Researcher: The target is a flavin reductase like domain-containing protein from Clostridia. Where does our nanobody sit?

Modeller: On a site formed by helices, strands and loops. Every structure and outcome here is a computed prediction, not a measurement.

Researcher: The target sequence: MKQINICDLKENAVKLIRDDWALLTAADENKGSCNPMTVSWGGIGELWGKDTATVYVRESRYTKTLIDKENYFSLCFFEPEFKKALSFCGSHSGRDCDKIKETGLTPVYDEKAPYFKEAKIVLICKKEACLYLDEKSFIDKEIMPKWYSDHDMHYIYFSEIEKVLISESF

The starting nanobody: EVQLVESGGGLVQPGRSLTLSCAASGSNIDFDESGWYRQAPGKQRELVAAIIRGYLTYADSVKGRFTISRDNAKNSIYLQMNSLRPEDTALYYCARSPDPFSEKHYWGQGTQVTVSS

Here is the predicted structure of the unmutated complex.
Amino acid sequence: MKQINICDLKENAVKLIRDDWALLTAADENKGSCNPMTVSWGGIGELWGKDTATVYVRESRYTKTLIDKENYFSLCFFEPEFKKALSFCGSHSGRDCDKIKETGLTPVYDEKAPYFKEAKIVLICKKEACLYLDEKSFIDKEIMPKWYSDHDMHYIYFSEIEKVLISESF
Amino acid sequence: EVQLVESGGGLVQPGRSLTLSCAASGSNIDFDESGWYRQAPGKQRELVAAIIRGYLTYADSVKGRFTISRDNAKNSIYLQMNSLRPEDTALYYCARSPDPFSEKHYWGQGTQVTVSS
């Protein structure tokens, strides 16, 4: 992996998140390893004078218990051949299985957050803020019944993108 | 309250076909994730096929024989099962979620598929 400036990244951020998906990855002290969770919602932008990644995590998710304890997490993006692995990480809980073993992904621990060797793009993210997405926040009143009928709300995590790594074959 | 209603299971001979369907009722929820799971006696529930925002995935054991599809107008998904084998015998469950990568799903009650001579 080599480090780049994020402004030299050629990929469209919306396509990366929406179409390529990402693994949101945090250290997992319970397992002495890491836990990936697949995301297809998020943002890449600018806030507080810093390049910023925004991620959304429901309060019920195992990953929320991990990300809340950590100062850092990673966002890992992959080539299309990994879509089956991403589907698995999105549909299973780290409470119930060893996602690393099941997918054969290779964790790397040489940065402030764990990430995967197979990733084409890695964002090393430092948590800056966490906001509860309160029902009162919705201006479009159709959002609550459509996405939150069980009241399992998202928390919004704002993070500085401290480092951008790309695969040397990318 | 979301309810998933499965149909189309039954007893069939090897090599034959079945179509399972799953309709959602009592809801205006759009589902970004929809899939079929199966559980044979004494085995863990396994993913058979899923649609996640147009991405289709299949268990290796069913590739080329099973096809998942969606009809958004009827808020339904289907599993076309061709060239059925005795090892496909299982209780088949529909699972759907508004989130594309949910740990929690709405589940149907299951429909039994039995493949035997």
């Amino acid at each position: 992996m080599k480090q780049i400036n994020i402004c030299d990244l050629k990929e469209n951020a919306v396509k990366l998140i929406r179409d390529d998906w990402a693994l949101l990855t945090a250290a997992d002290e319970n397992k002495g390893s890491c836990n990936p969770m697949t995301v297809s919602w998020g943002g890449i932008g600018e806030l507080w004078g810093k390049d910023t990644a925004t991620v959304y995590v429901r309060e019920s998710r195992y990953t929320k218990t991990l990300i809340d304890k950590e100062n850092y997490f990673s966002l890992c993006f992959f080539e299309p051949e990994f879509k089956k692995a991403l589907s698995f990480c999105g549909s299973h809980s780290g409470r119930d299985c060893d996602k690393i073993k099941e997918t054969g992904l290779t964790p790397v621990y040489d940065e402030k957050a764990p990430y995967f060797k197979e990733a084409k793009i890695v964002l090393i993210c430092k948590k800056e803020a966490c906001l509860y997405l309160d029902e009162k926040s919705f201006i479009d009143k159709e959002i609550m019944p459509k996405w939150y009928s069980d009241h399992d709300m998202h928390y919004i995590y704002f993070s500085e993108i401290e480092k951008v790594l790309i695969s040397e074959s990318f | 309250e979301v309810q998933l209603v499965e149909s189309g299971g039954g007893l069939v001979q090897p090599g034959r076909s079945l179509t399972l369907s799953c309709a959602a009722s009592g809801s205006n929820i759009d589902f970004d994730e929809s899939g079929w799971y199966r559980q044979a006696p004494g085995k863990q529930r396994e993913l058979v096929a899923a649609i996640i925002r147009g991405y289709l995935t299949y268990a290796d054991s069913v590739k080329g024989r099973f096809t998942i599809s969606r009809d958004n107008a009827k808020n339904s998904i289907y599993l076309q099962m061709n060239s059925l084998r005795p090892e496909d015998t299982a209780l088949y469950y529909c699972a759907r979620s508004p989130d594309p990568f949910s740990e929690k799903h709405y589940w149907g009650q299951g429909t039994q598929v039995t493949v035997s001579s």

Numbering is sequential along each chain, not an antibody scheme. What does E103L do in the binder's CDR3?

Modeller: E103 contacts target R61, hydrogen-bonds to S93 and salt-bridges R95. The variant ranks about level, so the start remains the reference. Leucine lies against target R61, S91, H92 and S93, perhaps offsetting the lost polar bonds.

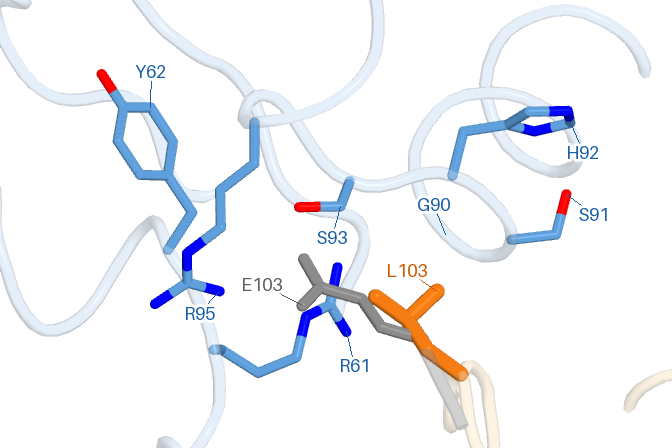
E103L near target R61, S93 and R95, with the old side chain gray, the new orange and target residues blue. Only one of the repeated predictions is pictured each time, with dashes for its possible hydrogen bonds; the text goes by what most predictions agree on, which may be fewer bonds.

Researcher: And P98I/F101V?

Modeller: In CDR3, P98 grazes target K146 and W147, while F101 nestles among W21, T38, V39, S40 and G90. This ranks worse. No reliable pose emerges, so lost aromatic packing is only a possible cause.

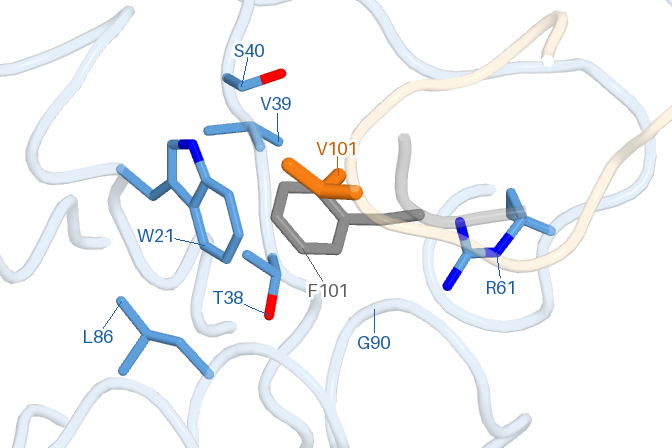
F101V beside target W21, T38, V39 and S40.

Researcher: What about D32K/I52T/R53T?

Modeller: CDR1's D32 brushes target W147; in CDR2, I52 rests on target W21 and R53 hydrogen-bonds to target S40. The variant underperforms in silico. Its placement is uncertain, leaving no contacts to explain why.

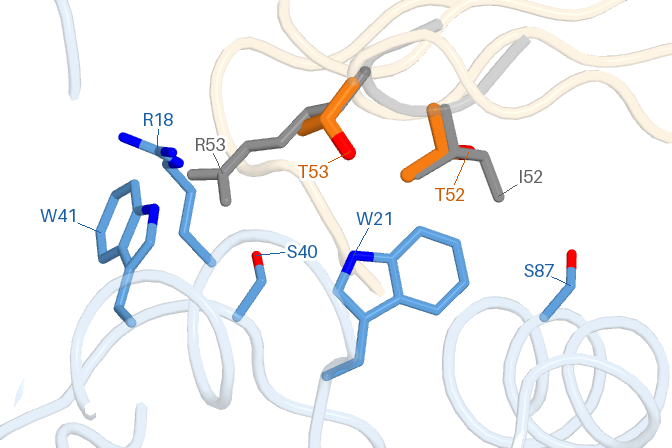
R53T and I52T near target W21 and S40.

Researcher: R53L/Y55I/T57N, all in CDR2?

Modeller: R53 bonds to target S40, Y55 meets target W21 and K83, and T57 skims target K84 and S87. The set ranks lower. Without a dependable structure, the cause stays open.

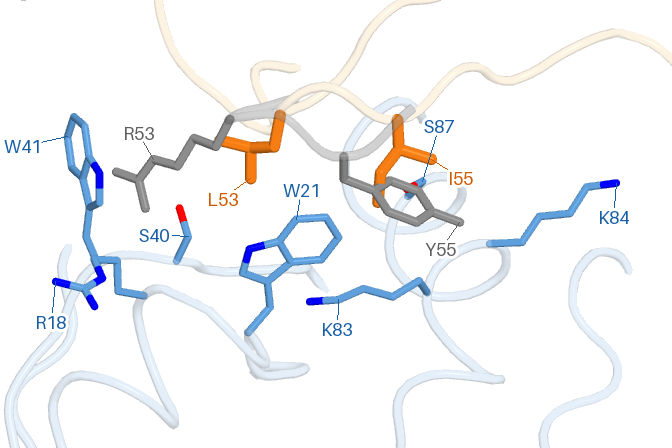
Y55I and R53L near target W21, S40 and K83.

Researcher: How does I52L/Y55F/S102F fare?

Modeller: I52 and Y55 share target W21, and CDR3's S102 lightly touches target R61, G90 and S91. It ranks far worse and cannot be placed confidently. Crowding by F102 is conceivable, but unproven.

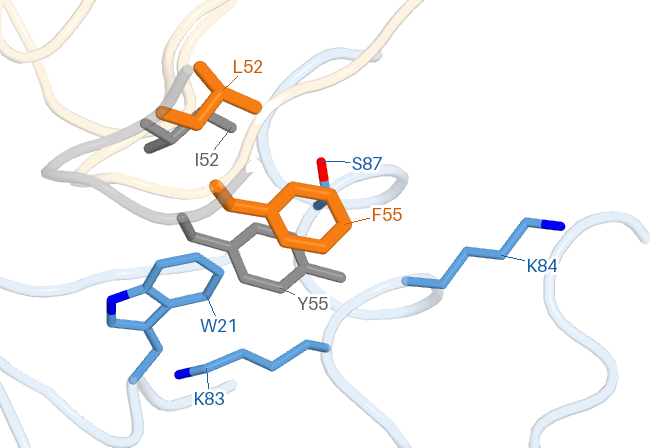
Y55F and I52L beside target W21 and K83.

Researcher: And I29Y/E103L?

Modeller: CDR1's I29 grazes target P145, K146 and S149; E103 bonds to target S93 and R95. The pair ranks better and becomes the reference. Y29 packs against target K146, and L103 against target R61 and S91 through S93. Since E103L alone is neutral, the ring on lysine's hydrocarbon stem plausibly helps, alone or with the leucine.

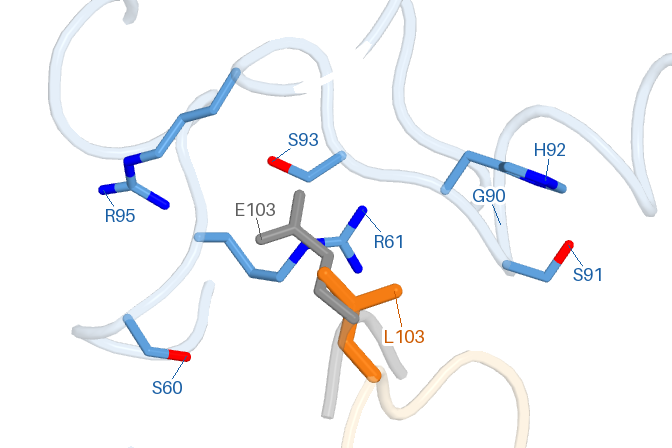
E103L beside target R61, S91, H92 and S93.

Researcher: From there, D99M/L103G/K104S in CDR3?

Modeller: D99 touches target W41 and W147 and salt-bridges R58. L103 covers the target loop around H92, and K104 pairs with target D150 and D152. This is a far poorer predicted binder. Methionine packs without a charge, glycine scarcely reaches target R61, and serine only hydrogen-bonds to target D150. Lost salt bridges and loop packing may both matter.

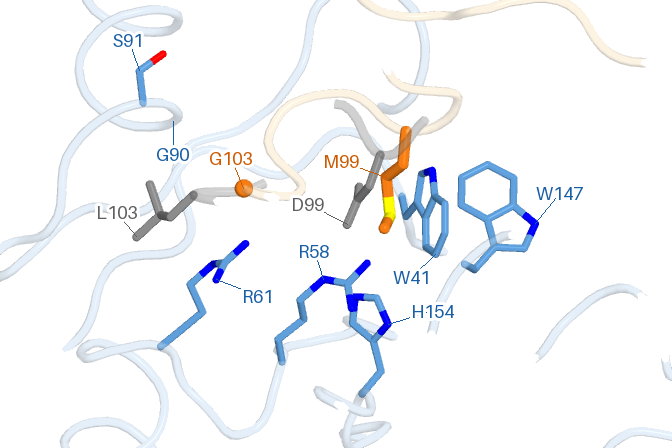
D99M and L103G near target W41, R58, R61 and W147.

Researcher: What of Y58D in CDR2?

Modeller: Y58 has no stable target contact. The substitution is computed to be favorable and is carried forward. Aspartate only brushes target K84, so charge attraction is a tentative explanation.

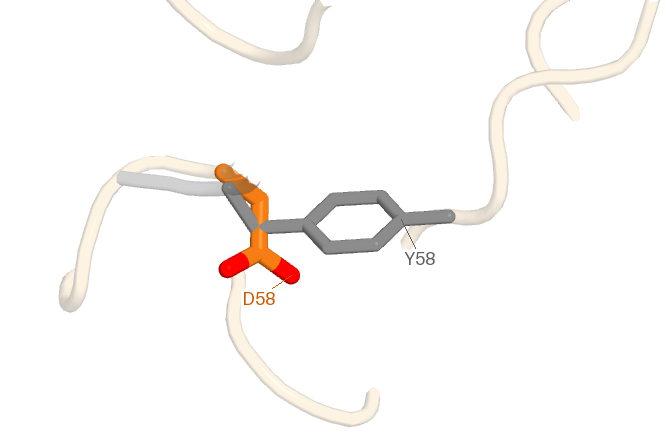
Y58D, with no target residue close enough to draw.

Researcher: Then I52V/D58T/L103V?

Modeller: I52 rests on target W21, D58 is near target K84, and L103 covers the target's H92 loop. The variant ranks far lower. V52 hardly reaches target W21, T58 has no steady partner, and V103 keeps only target R61 and H92. Thinner packing and lost charge probably add up.

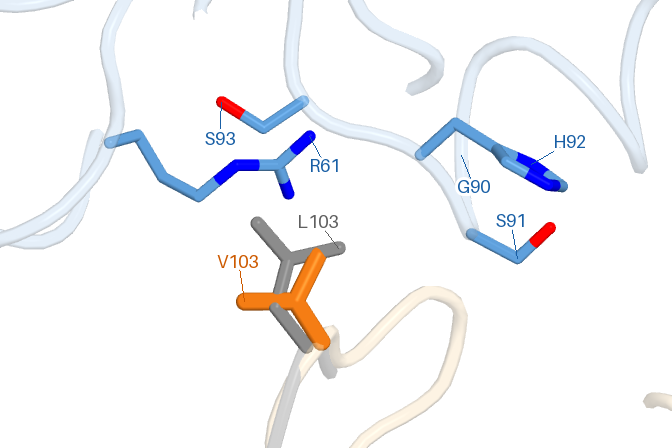
L103V beside target R61 and H92.

Researcher: How about R53Y/T57D?

Modeller: R53 hydrogen-bonds to target S40, and T57 skims target K84 and S87. This outperforms the reference in silico and replaces it. Y53 keeps a bond to target S40 while packing there and on W21. D57 salt-bridges target K84 and hydrogen-bonds to S87. Either the ring or the charge could be responsible.

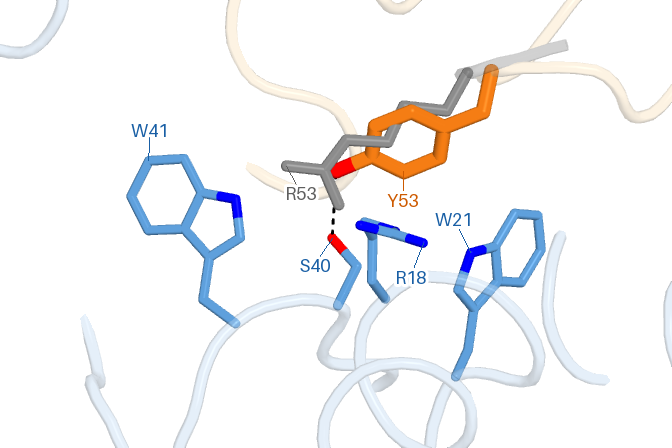
R53Y beside target W21 and S40.

Researcher: And I52V/D99N?

Modeller: I52 contacts target W21; D99 meets target W41, W147 and R58. The pair is computed to be strongly unfavorable. Valine still packs on target W21, but asparagine trades the salt bridge with target R58 for a hydrogen bond. Lost charge is a likely contributor, though not isolated.

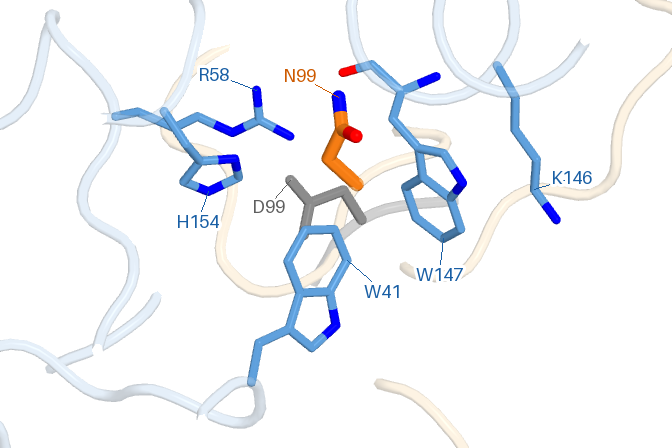
D99N near target W41, R58 and W147.

Researcher: What does E33Y/G54D/D57N do?

Modeller: CDR1's E33 and CDR2's G54 lack steady contacts, while D57 bonds to target K84 and S87. It ranks higher, becoming the reference. Y33 and D54 still have no steady partners, and N57 hydrogen-bonds to target K84 without the salt bridge. Elsewhere, binder I52, P100 and Y106 gain target S87, W41 and S149 respectively, so the benefit may be indirect.

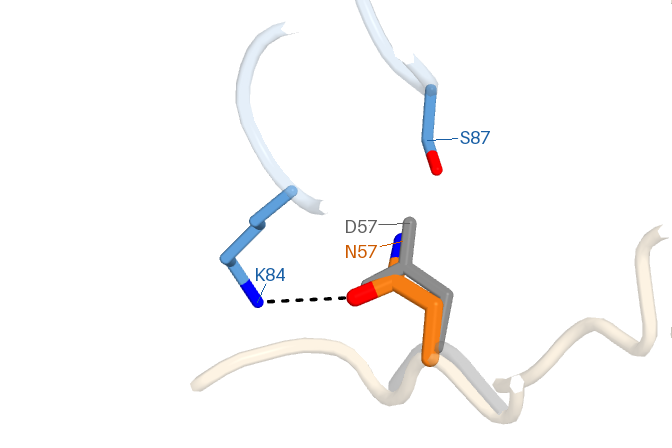
D57N beside target K84 and S87.

Researcher: P98L alone?

Modeller: P98 now sits against target K146 and W147. The ranking is essentially unchanged, and proline stays. Leucine meets the same partners, suggesting either nonpolar side chain serves.

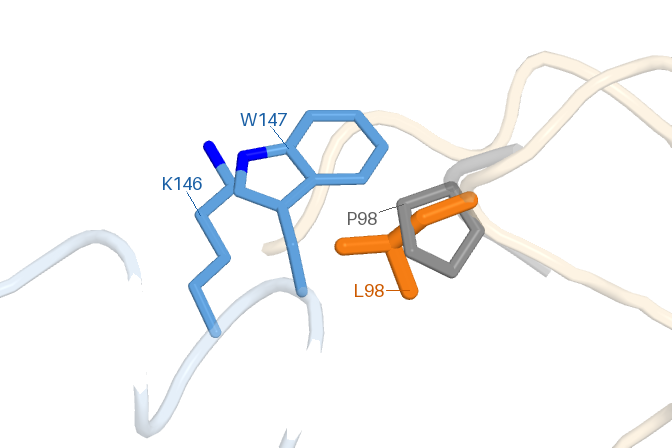
P98L beside target K146 and W147.

Researcher: And F101L?

Modeller: F101 packs among target W21, T38, V39, S40 and G90, its backbone bonded to R61. The variant ranks far worse. Leucine keeps that bond but loses target W21 and G90, apparently being too small to span the pocket.

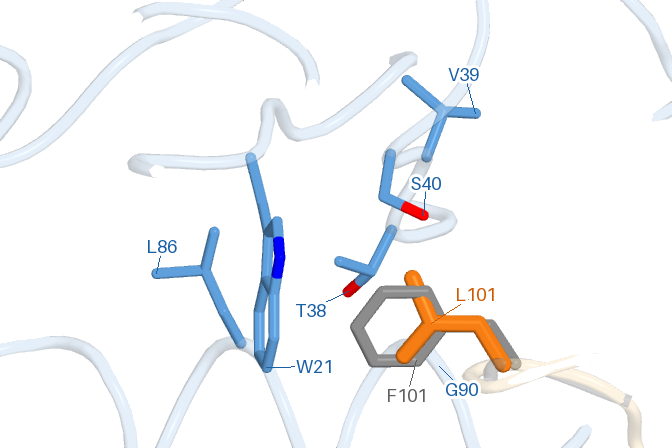
F101L among target W21, T38, V39, S40 and G90.

Researcher: What about Y29F/D99N?

Modeller: Y29 lies on target K146, and D99 pairs with target R58. This underperforms in silico. F29 preserves the packing, whereas N99 retains only target W147. That again suggests the charge matters, though the missing hydroxyl could too.

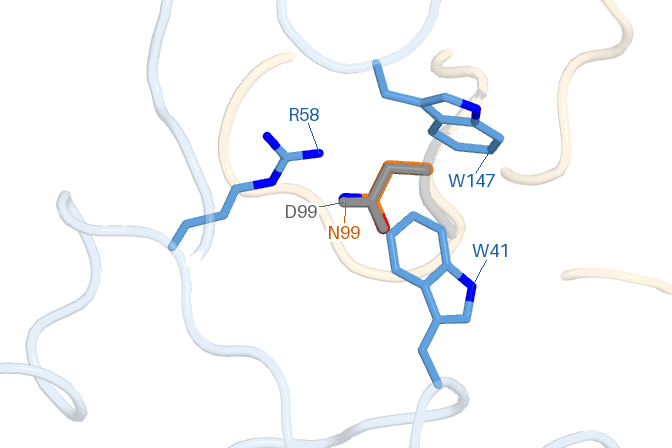
D99N beside target W41, R58 and W147.

Researcher: And Y53M/D99L?

Modeller: Y53 engages target W21 and S40; D99 salt-bridges target R58. The result is a much poorer predicted binder. Methionine shifts to target R18, leucine packs without pairing charges, and binder F101 loses its backbone bond. Grease alone seems a poor replacement.

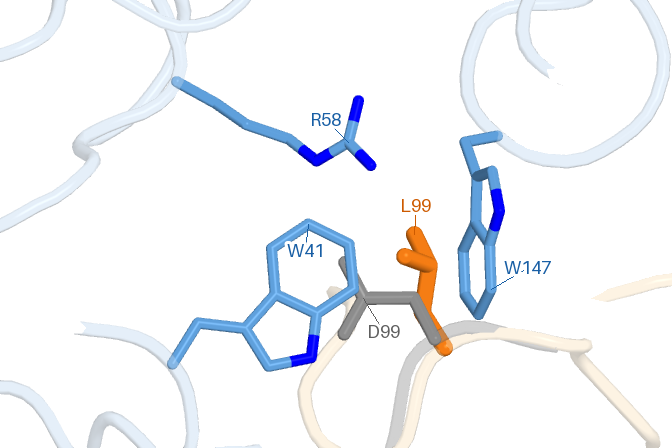
D99L near target W41, R58 and W147.

Researcher: Which design ranks best overall?

Modeller: The one carrying I29Y/E33Y/R53Y/G54D/T57N/Y58D/E103L, which ranks far better than the start and has a confidently predicted interface.

Its sequence: EVQLVESGGGLVQPGRSLTLSCAASGSNYDFDYSGWYRQAPGKQRELVAAIIYDYLNDADSVKGRFTISRDNAKNSIYLQMNSLRPEDTALYYCARSPDPFSLKHYWGQGTQVTVSS

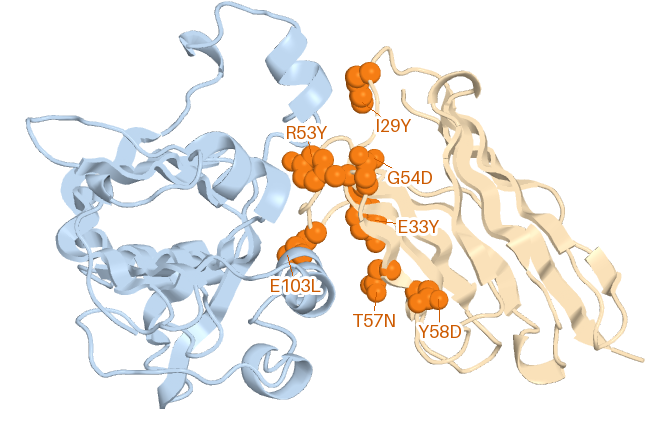
The final complex, target pale blue and binder pale orange, with side chains differing from the start as orange spheres.

Researcher: What does this target want from a binder?

Modeller: Most clearly, the predictions favor phenylalanine at binder position 101, spanning target W21 to G90. They also favor D99 facing target R58: every variant replacing it ranks lower, though each carries other substitutions. Binder K104 pairs with target D150, while position 98 accepts proline or leucine, and 103 glutamate or leucine.

Outside CDR3, the favored designs gather I52, Y53 and Y55 around target W21, lay Y29 on target K146, and offer target K84 polar or acidic residues at 57 and 58. The predictions argue against shrinking F101 and, from combined substitutions only, against neutralizing D99 or shortening the side chains at 52 and 103.